Antibody Fv design against a Rothia dentocariosa ImmA/IrrE family metallo-endopeptidase

The target is an ImmA/IrrE family metallo-endopeptidase from Rothia dentocariosa, possibly a single domain of it: MLYNPWQHAKALGMRIIERDFTDDNILGLYLGKGAIALNSSMTYPVARCILAHEIVHAEKHHEPGTGNQHPAWVAYIERECDRIAALRLITADDLQRLADCPAYERGGGDSR

The starting Fv, numbered sequentially along each chain: VH: EVQLQESGTELVKPGASVKISCKASGYDFTYSPMHWVKQRPEQGLEWIGYITPFDSEIKYNEKFKVKATLTADQSSSTAYMQLNSLTSEDSAVYFCKRFQLEEGGRDYWGQGTTLTVSS VL: DIELTQSPSSLSASLGGKVTITCKASQDVSNRVGWYQHKPGKGPRLLIHYYNSLAPGIPSRFRGSGSGRDYSFSISNLEGGDIATYYCLQHRNGYTFGGGTKLEIK

The predicted pose of the binder on its target:
């Protein structure tokens, strides 16, 4: 029952384009209009996380060159995309393990 | 299952051209780059280039930029490599290949096309 | 174009032993190095990608390491099935293969 972002993107009608990126720090991009680019040099675990993040941008219609460009707003948007992607990557079994943790440790490990 | 089926063995004369095909199935051919690799016993493996079918983005190894021409046909899910002005140095096994992230980073190769250039 | 210098060109080792192969790039390849096994009559087989990540189904006795321009690949607990030619590959800017290392097992 693991979340599969490739299947999710397919169900949403998105196109996943594998690319060589000149900038090594770029691992994935939402290109707009339902197109997502992934760096062809990633490992599978990293690619799974990056694709999950870019799907959220696509779902929220974060079209390139649009929206508020203020650094604080951009940071908020990226954090929200990370949060939503992370919730999809976590399984029900992972949530049960968190519920079993001591309460004092859980408060320290969950700043959300 | 991903499969890459190459065209058969070719025997050609010097100065001619040949077009090698690679038919893909079992994945989304349009959005993944298809690579071509040359193999000779003494020279090992050499990367020729890639083509991404959806927009025909091509990158060549500079050594093969004049020798090889890469094309793709989305409707038939087939990639092509044309080799021009053949010499004995072009006698080799030629592979098409792709790397697939979504299945844990698997690598898929065609069976190879043996090209023999002889007078 | 990025050049790869692979060393040694050949190796001989005993069953159960360990071998190490090195690959030096002409410029920084930022961990975009793969390692391939090639046996006569078969297509090349990916063992390691992104310098240290095992491809699916590859046992952990195959290992990769390195950074920048300098990369290493090792095989532990050598088996007869490991007789092959091994290639490094850079995949940062196009592809470049190393010259290969022929492994024989006594």
């Amino acid at each position: 029952m693991l979340y599969n972002p490739w299947q999710h993107a397919k169900a949403l009608g998105m196109r996943i384009i594998e690319r060589d990126f000149t900038d090594d720090n770029i691992l994935g991009l939402y290109l707009g209009k339902g197109a997502i680019a992934l760096n062809s040099s990633m490992t599978y675990p990293v690619a799974r996380c990056i694709l999950a993040h870019e799907i959220v941008h696509a779902e929220k219609h974060h079209e390139p060159g649009t929206g508020n460009q203020h650094p604080a707003w951009v940071a908020y948007i990226e954090r929200e995309c990370d949060r939503i992607a992370a919730l999809r990557l976590i399984t029900a079994d992972d949530l049960q393990r968190l519920a079993d943790c001591p309460a004092y440790e859980r408060g320290g490990g969950d700043s959300r | 299952e991903v499969q890459l089926q190459e065209s058969g063995t070719e025997l050609v004369k010097p100065g001619a051209s040949v077009k090698i095909s690679c038919k893909a199935s079992g994945y989304d051919f349009t959005y993944s780059p298809m690579h071509w690799v040359k193999q000779r016993p003494e020279q090992g493996l050499e990367w020729i280039g890639y083509i991404t079918p959806f927009d025909s983005e091509i990158k060549y190894n500079e050594k093969f930029k004049v020798k090889a021409t890469l094309t793709a046909d989305q409707s038939s899910s087939t990639a092509y490599m044309q080799l021009n002005s053949l010499t004995s140095e072009d006698s080799a096994v030629y592979f098409c290949k792709r790397f697939q992230l979504e299945e844990g980073g698997r690598d898929y190769w065609g069976q190879g096309t043996t090209l023999t250039v002889s007078s | 174009d990025i050049e790869l210098t692979q060393s040694p060109s050949s190796l001989s080792a005993s069953l159960g032993g360990k071998v190490t192969i090195t690959c030096k790039a002409s410029q920084d390849v930022s961990n975009r190095v793969g390692w391939y096994q090639h046996k006569p009559g078969k297509g090349p087989r990916l063992l390691i990608h992104y310098y240290n990540s095992l491809a699916p189904g590859i046992p952990s006795r195959f290992r990769g390491s390195g950074s920048g321009r300098d990369y290493s690949f090792s095989i532990s607990n050598l088996e007869g099935g490991d007789i092959a030619t091994y290639y490094c590959l850079q995949h940062r800017n196009g592809y470049t293969f190393g010259g290969g290392t022929k492994l024989e097992i006594k």

All structures and binding outcomes here come from a structure prediction model, and none has been measured experimentally.

The first candidate changes heavy tyrosine 31 to phenylalanine, proline 33 to tyrosine and leucine 101 to methionine, and is computed to be strongly unfavorable. In the starting design, which is the baseline, these residues meet target Arg15, Ile17, Glu18 and Ala47. The variant cannot be placed reliably on the target, so the responsible substitution is unknown.

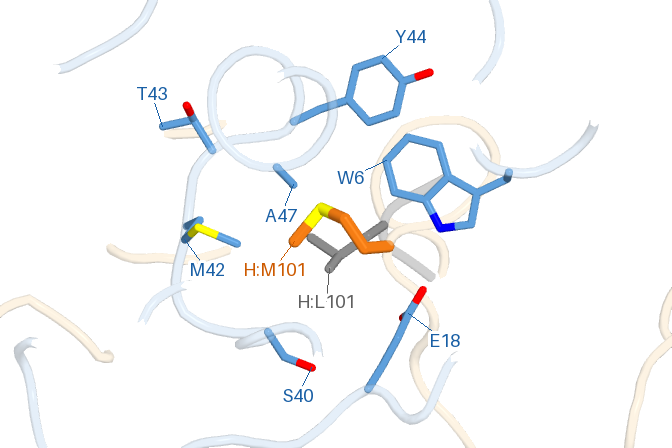
Heavy leucine 101 to methionine near target Trp6, Glu18 and Ala47, with the old side chain gray, the new one orange and target residues blue. These views use one predicted model apiece and draw its polar contacts as dashes; a bond that most other predictions lack is treated as absent in the text.

Next, heavy phenylalanine 99 to serine and glycine 105 to tryptophan join light tyrosine 50 to asparagine and arginine 92 to threonine. The predicted effect is strongly negative. Light Tyr50 rests against target Thr43 in the baseline, and light Arg92 forms a salt bridge with target Asp24. Removing them could matter, but no dependable binding geometry emerges to show it.

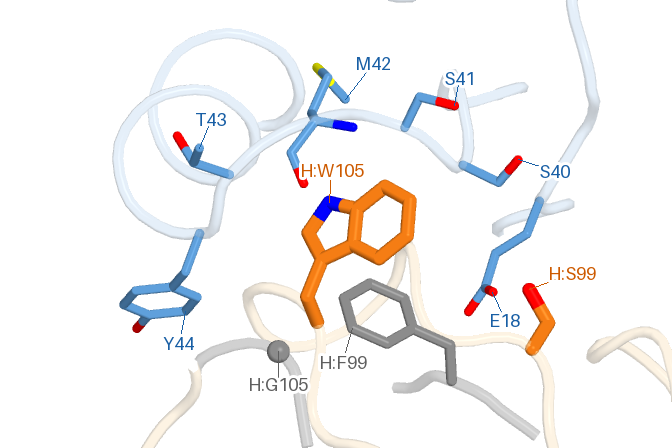
Heavy glycine 105 to tryptophan and phenylalanine 99 to serine, overlaid on the baseline pose near target Glu18, Ser40 and Tyr44.

Changing heavy arginine 98 to leucine, phenylalanine 99 to tryptophan and leucine 101 to arginine is computed to be unfavorable. Heavy Leu98 gives up the salt bridge to target Glu18, while Trp99 stays peripheral. Heavy Arg101 takes over that bridge and hydrogen-bonds to the backbone of target Asn39 and Met42. A charge beside target Trp6 and Ala47 may be costly to bury, though this candidate does not isolate it.

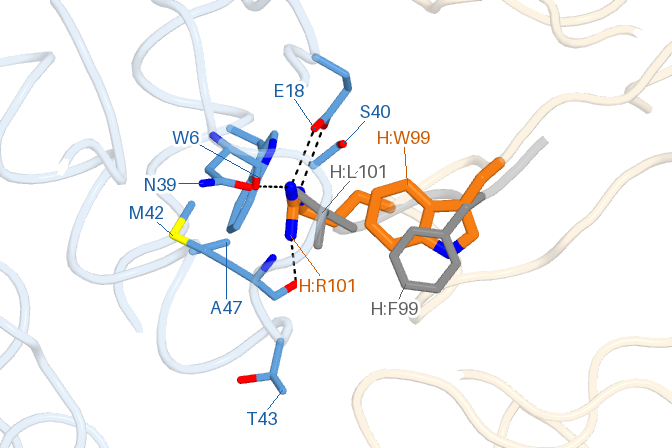
Heavy leucine 101 to arginine and phenylalanine 99 to tryptophan, with target Trp6, Glu18, Asn39 and Met42.

Heavy arginine 98 to proline, with light arginine 32 to lysine and histidine 91 to tyrosine, has a strongly negative predicted effect. The original residues engage target Glu18, Asp24 and Ser41, whereas the variant's placement is uncertain. Proline might distort the base of CDR-H3.

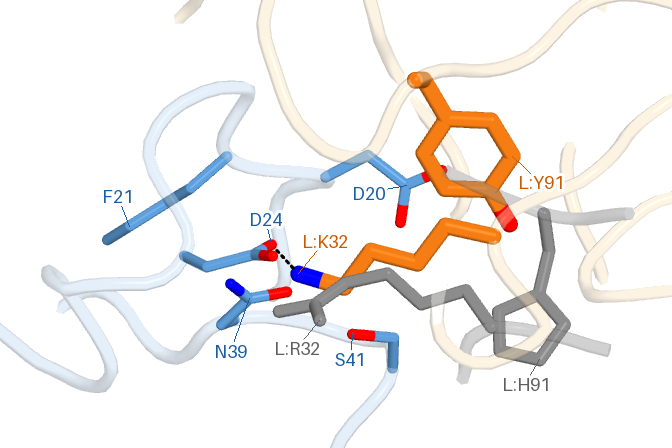
Light arginine 32 to lysine and histidine 91 to tyrosine, near target Asp24 and Ser41.

Heavy tyrosine 31 to aspartate, in CDR-H1, is computed to be favorable and becomes the baseline. The ring's contact with target Arg15 and Ile17 disappears, but the backbone hydrogen bond to target Glu18 survives. Heavy Tyr50 gains a hydrogen bond to target Asp20, and heavy Leu101 bonds through its backbone to Glu18, which loses its salt bridge with heavy Arg98. A small acidic residue plausibly suits the neighborhood of Arg15 and lets the loops settle differently.

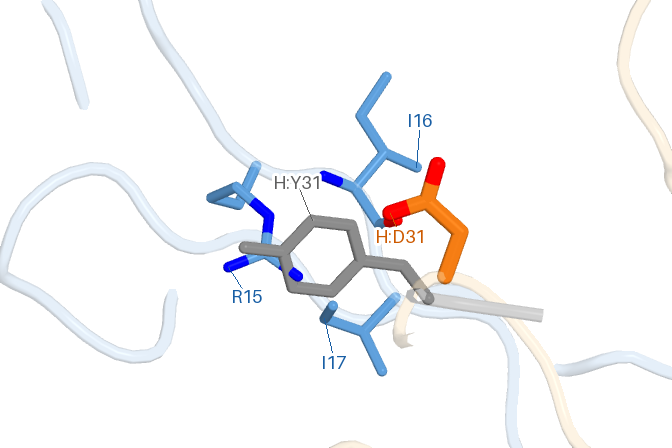
Heavy tyrosine 31 to aspartate beside target Arg15, Ile16 and Ile17.

With heavy aspartate 55 to tryptophan, heavy leucine 101 to phenylalanine and light tyrosine 50 to glutamine, the predicted effect is negative. Both new rings touch more of the target, and light Gln50 bonds to the backbone of target Ser41. However, heavy position 55 loses its salt bridge to target Arg19, and heavy Tyr50 its hydrogen bond to target Asp20. Extra bulk apparently does not repay the polar losses.

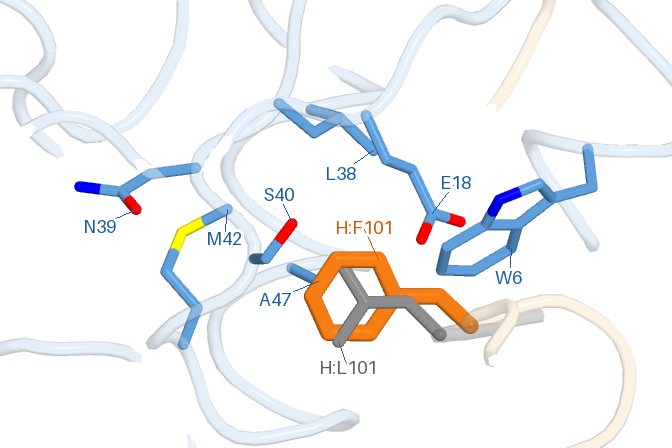
Heavy leucine 101 to phenylalanine among target Trp6, Glu18, Leu38, Met42 and Ala47.

On its own, heavy phenylalanine 99 to leucine is computed to be strongly unfavorable, leaving no trustworthy model of the complex. Heavy Phe99 only grazes target Glu18 and Ser40, so contacts do not explain this. It may help shape CDR-H3 in this sequence context.

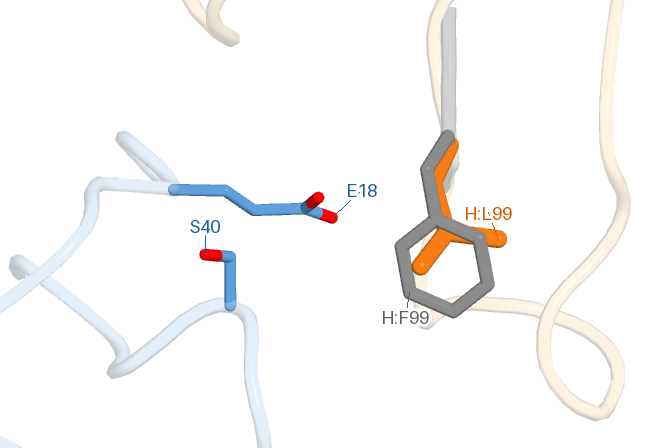
Heavy phenylalanine 99 to leucine near target Glu18 and Ser40.

The predicted effect of light arginine 32 to glutamine, in CDR-L1, is negative. Arginine forms a salt bridge with target Asp24 and also bonds to its backbone, while glutamine only hydrogen-bonds to target Ser41. The shorter, neutral side chain seems a poor substitute beside this acidic loop residue.

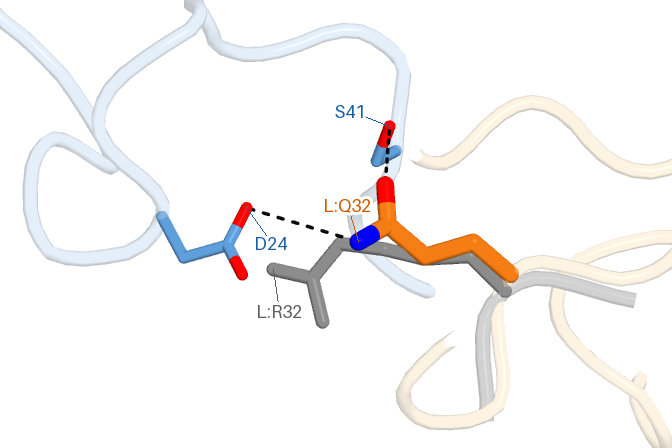
Light arginine 32 to glutamine, with target Asp24 and Ser41.

Heavy tyrosine 50 to phenylalanine, in CDR-H2, is computed to be unfavorable. Removing the hydroxyl eliminates the hydrogen bond to target Asp20, and the ring now only brushes that residue. Light His91 also loses its backbone bond to target Ser41. The hydroxyl probably helps anchor the Fv.

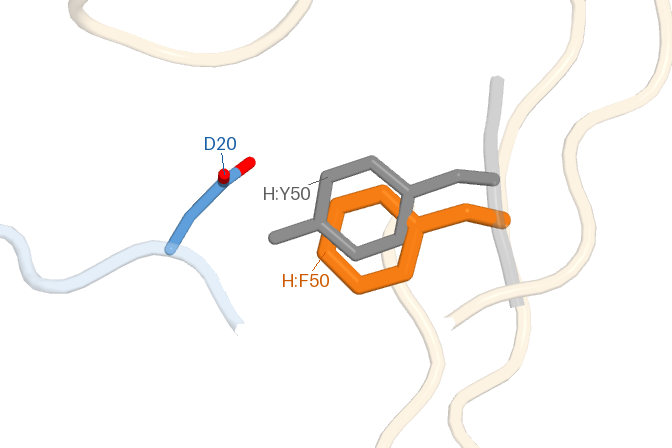
Heavy tyrosine 50 to phenylalanine beside target Asp20.

A candidate combining heavy threonine 30 to serine, phenylalanine 99 to valine and glutamate 102 to aspartate with light serine 53 to leucine has a strongly negative predicted effect. In the baseline, heavy Thr30 bonds to target Arg15, heavy Glu102 pairs with target Lys10, and light Ser53 touches target Thr43. The variant has no reliable placement, so their roles cannot be separated.

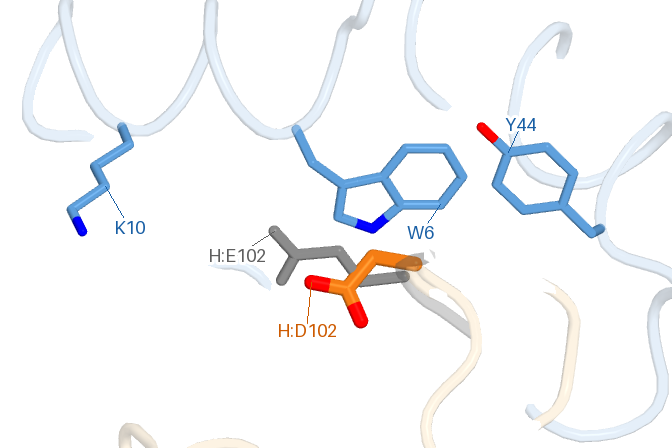
Heavy glutamate 102 to aspartate near target Trp6, Lys10 and Tyr44.

For heavy phenylalanine 54 to arginine, the predicted effect is negative. The new side chain still lies against target Ile17 but brings positive charge close to target Arg15. Heavy Asp55 loses its bridge to target Arg19, and heavy Tyr50 leaves target Asp20. Repulsion may shift CDR-H2, outweighing new contacts elsewhere.

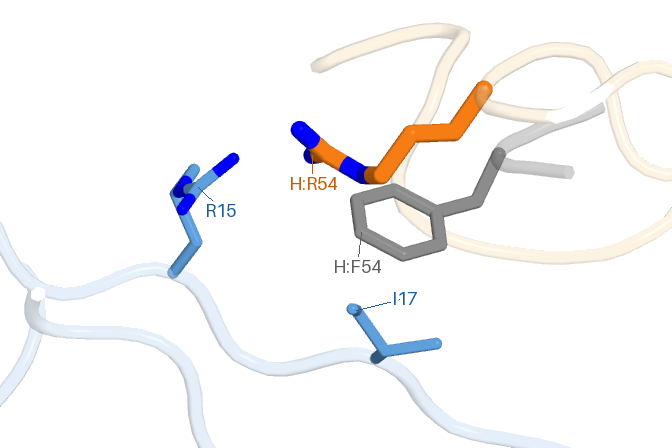
Heavy phenylalanine 54 to arginine, with target Arg15 and Ile17.

Heavy leucine 101 to isoleucine and glycine 105 to asparagine, together with light serine 30 to arginine, are computed to be favorable, and all three enter the baseline. Heavy Ile101 keeps the backbone bond to target Glu18 and trades contact with target Leu38 and Met42 for Trp6 and Tyr44. Heavy Asn105 bonds to the backbone of target Met42 and Tyr44, where glycine hardly reaches. Light Arg30 adds a salt bridge to target Asp24 and a hydrogen bond to Asn25, where serine makes no lasting contact. Any of these could contribute.

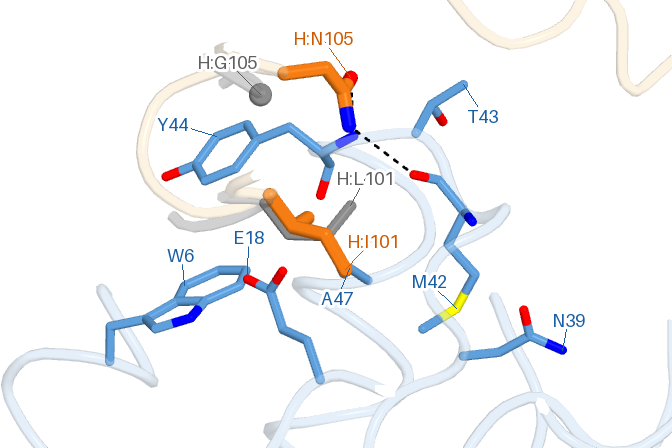
Heavy leucine 101 to isoleucine and glycine 105 to asparagine, with target Trp6, Glu18, Met42 and Tyr44.

Replacing heavy aspartate 55 with serine, heavy phenylalanine 99 with glutamine and light arginine 30 with methionine is computed to be strongly unfavorable. This removes charged partners of target Arg19 and Asp24 and again alters heavy position 99. The model cannot settle on a complex, leaving the cause open.

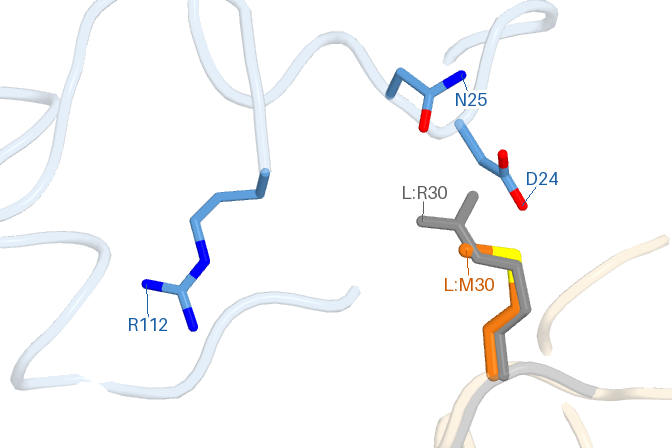
Light arginine 30 to methionine, overlaid on the baseline pose near target Asp24 and Asn25.

Heavy threonine 30 to valine, aspartate 31 to serine and glutamate 103 to glutamine, plus light histidine 91 to tyrosine, are computed to be roughly neutral, and the baseline stays. Heavy Val30 touches target Arg15 without hydrogen-bonding, heavy Ser31 keeps the backbone bond to target Glu18, and heavy Gln103 makes no consistent contact. Light Tyr91 remains against target Ser41. These positions appear tolerant, although opposing effects could cancel.

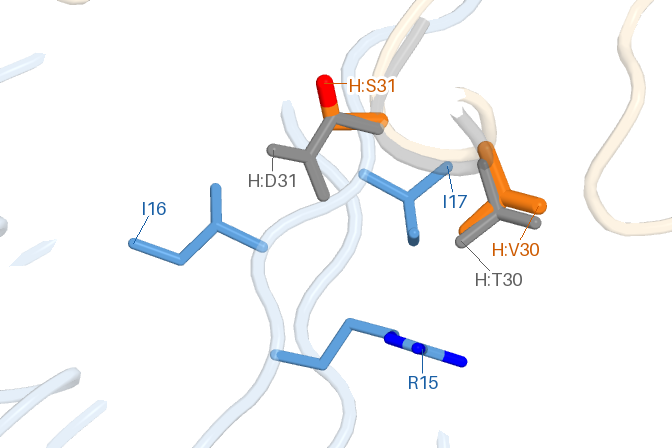
Heavy aspartate 31 to serine and threonine 30 to valine, near target Arg15 and Ile17.

The predicted effect is strongly negative for heavy aspartate 31 to asparagine, glutamate 102 to aspartate and asparagine 105 to aspartate with light tyrosine 50 to tryptophan. Heavy Asn31 and light Trp50 broaden their contacts. However, the shorter heavy Asp102 no longer pairs with target Lys10, and heavy Asp105 loses the bond to the target Met42 backbone, perhaps because a carboxylate cannot donate a hydrogen bond. Heavy Ile101 also parts from target Glu18.

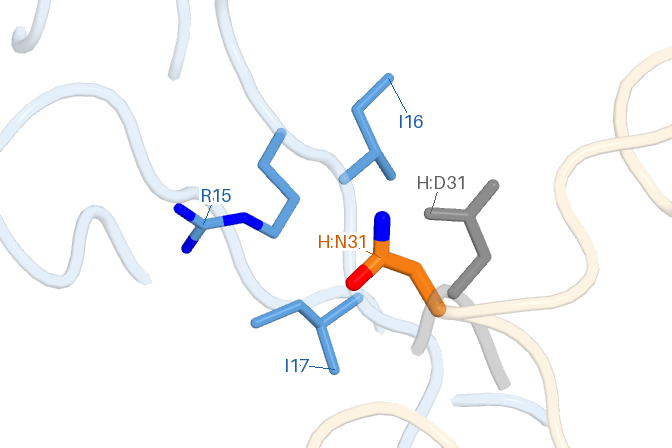
Heavy aspartate 31 to asparagine beside target Arg15, Ile16 and Ile17.

Four heavy substitutions, threonine 52 to isoleucine, serine 56 to glycine, phenylalanine 99 to leucine and glutamine 100 to isoleucine, are together computed to be favorable and carry forward. Heavy Ile52 gains contact with target Arg19, plausibly along its aliphatic stem. Heavy Gly56 stays off the target, and Leu99 and Ile100 only skim target Glu18. Leu99 is strongly unfavorable alone in the earlier prediction, so its effect seems to depend on the surrounding sequence.

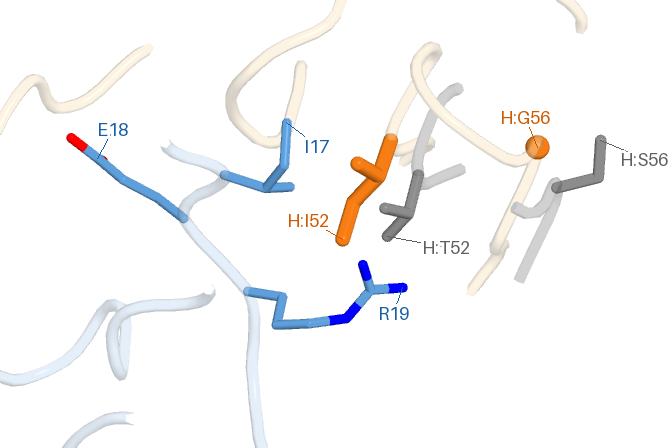
Heavy threonine 52 to isoleucine and serine 56 to glycine, near target Ile17, Glu18 and Arg19.

Heavy isoleucine 101 to glycine is computed to be strongly unfavorable, with no credible placement on the target. Isoleucine sits against target Trp6, Glu18 and Ser40. Glycine probably leaves that space empty and loosens the backbone that bonds to Glu18.

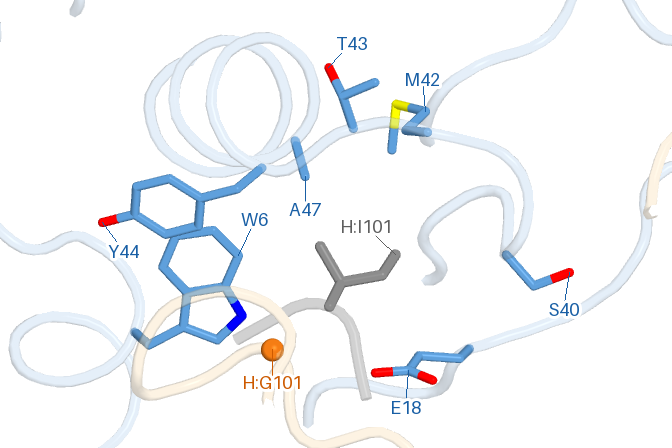
Heavy isoleucine 101 to glycine among target Trp6, Glu18 and Ser40.

Heavy tyrosine 27 to asparagine, proline 33 to asparagine and tyrosine 50 to lysine, with light arginine 30 to asparagine, have a negative predicted effect. Heavy Asn33 hydrogen-bonds to target Glu18 and heavy Lys50 forms a salt bridge with target Asp20, while heavy Asn27 is out of contact. Light Asn30 loses the bonds to target Asp24 and Asn25, and heavy Asp31 loses a bridge it has acquired to target Arg15. The losses seem to outweigh the gains.

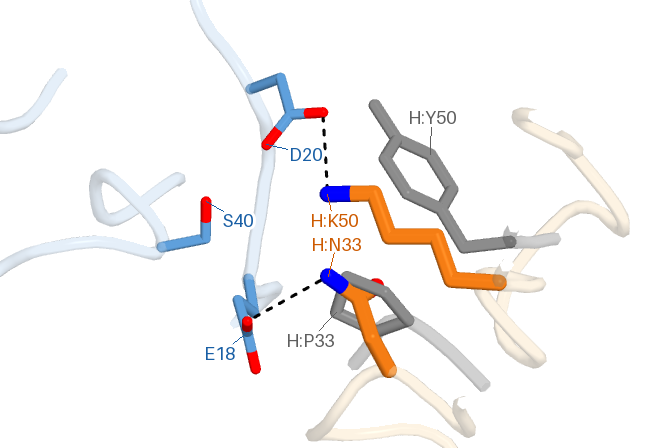
Heavy proline 33 to asparagine and tyrosine 50 to lysine, with target Glu18 and Asp20.

The best design is the resulting baseline, computed to be far more favorable than the start and with a confidently modelled interface. It carries heavy Asp31, Ile52, Gly56, Leu99, Ile100, Ile101 and Asn105, and light Arg30: VH: EVQLQESGTELVKPGASVKISCKASGYDFTDSPMHWVKQRPEQGLEWIGYIIPFDGEIKYNEKFKVKATLTADQSSSTAYMQLNSLTSEDSAVYFCKRLIIEEGNRDYWGQGTTLTVSS VL: DIELTQSPSSLSASLGGKVTITCKASQDVRNRVGWYQHKPGKGPRLLIHYYNSLAPGIPSRFRGSGSGRDYSFSISNLEGGDIATYYCLQHRNGYTFGGGTKLEIK

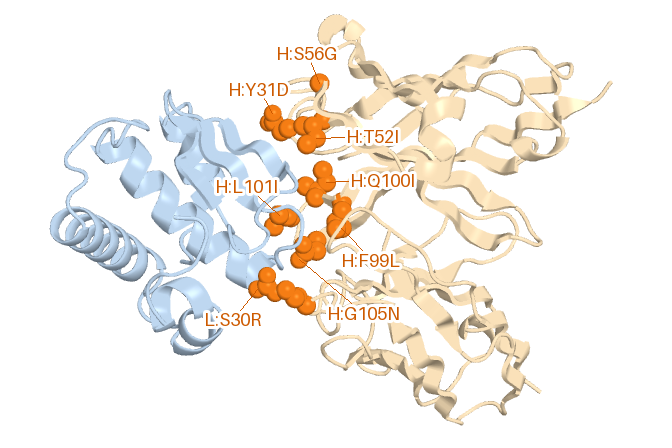
The final complex, with the target pale blue, the Fv pale orange and side chains that differ from the start as orange spheres.

Along the target strand from Arg15 to Arg19, the predictions favor a small residue such as aspartate at heavy 31, with its backbone bonded to Glu18, and an uncharged ring at heavy 54 against Ile17. The best design surrounds target Arg19 with heavy Ile52, Asp55 and Glu57. For the acidic target loop, the predictions favor a hydroxyl at heavy Tyr50 facing Asp20 and arginines at light 30 and 32 facing Asp24, supported by light Arg92.

In CDR-H3, they favor a branched hydrophobic residue at heavy 101 near target Trp6, a glutamate at heavy 102 long enough to reach target Lys10, and an amide at heavy 105 for the backbone of target Met42 and Tyr44, although some of this rests on combined substitutions. Light His49, Tyr50 and His91 cover target Ser41 to Thr43. The predictions argue against positive charge at heavy 54, glycine at heavy 101, neutralizing light Arg32, changing heavy 99 without regard to its neighbors, and trading polar contacts for bulk.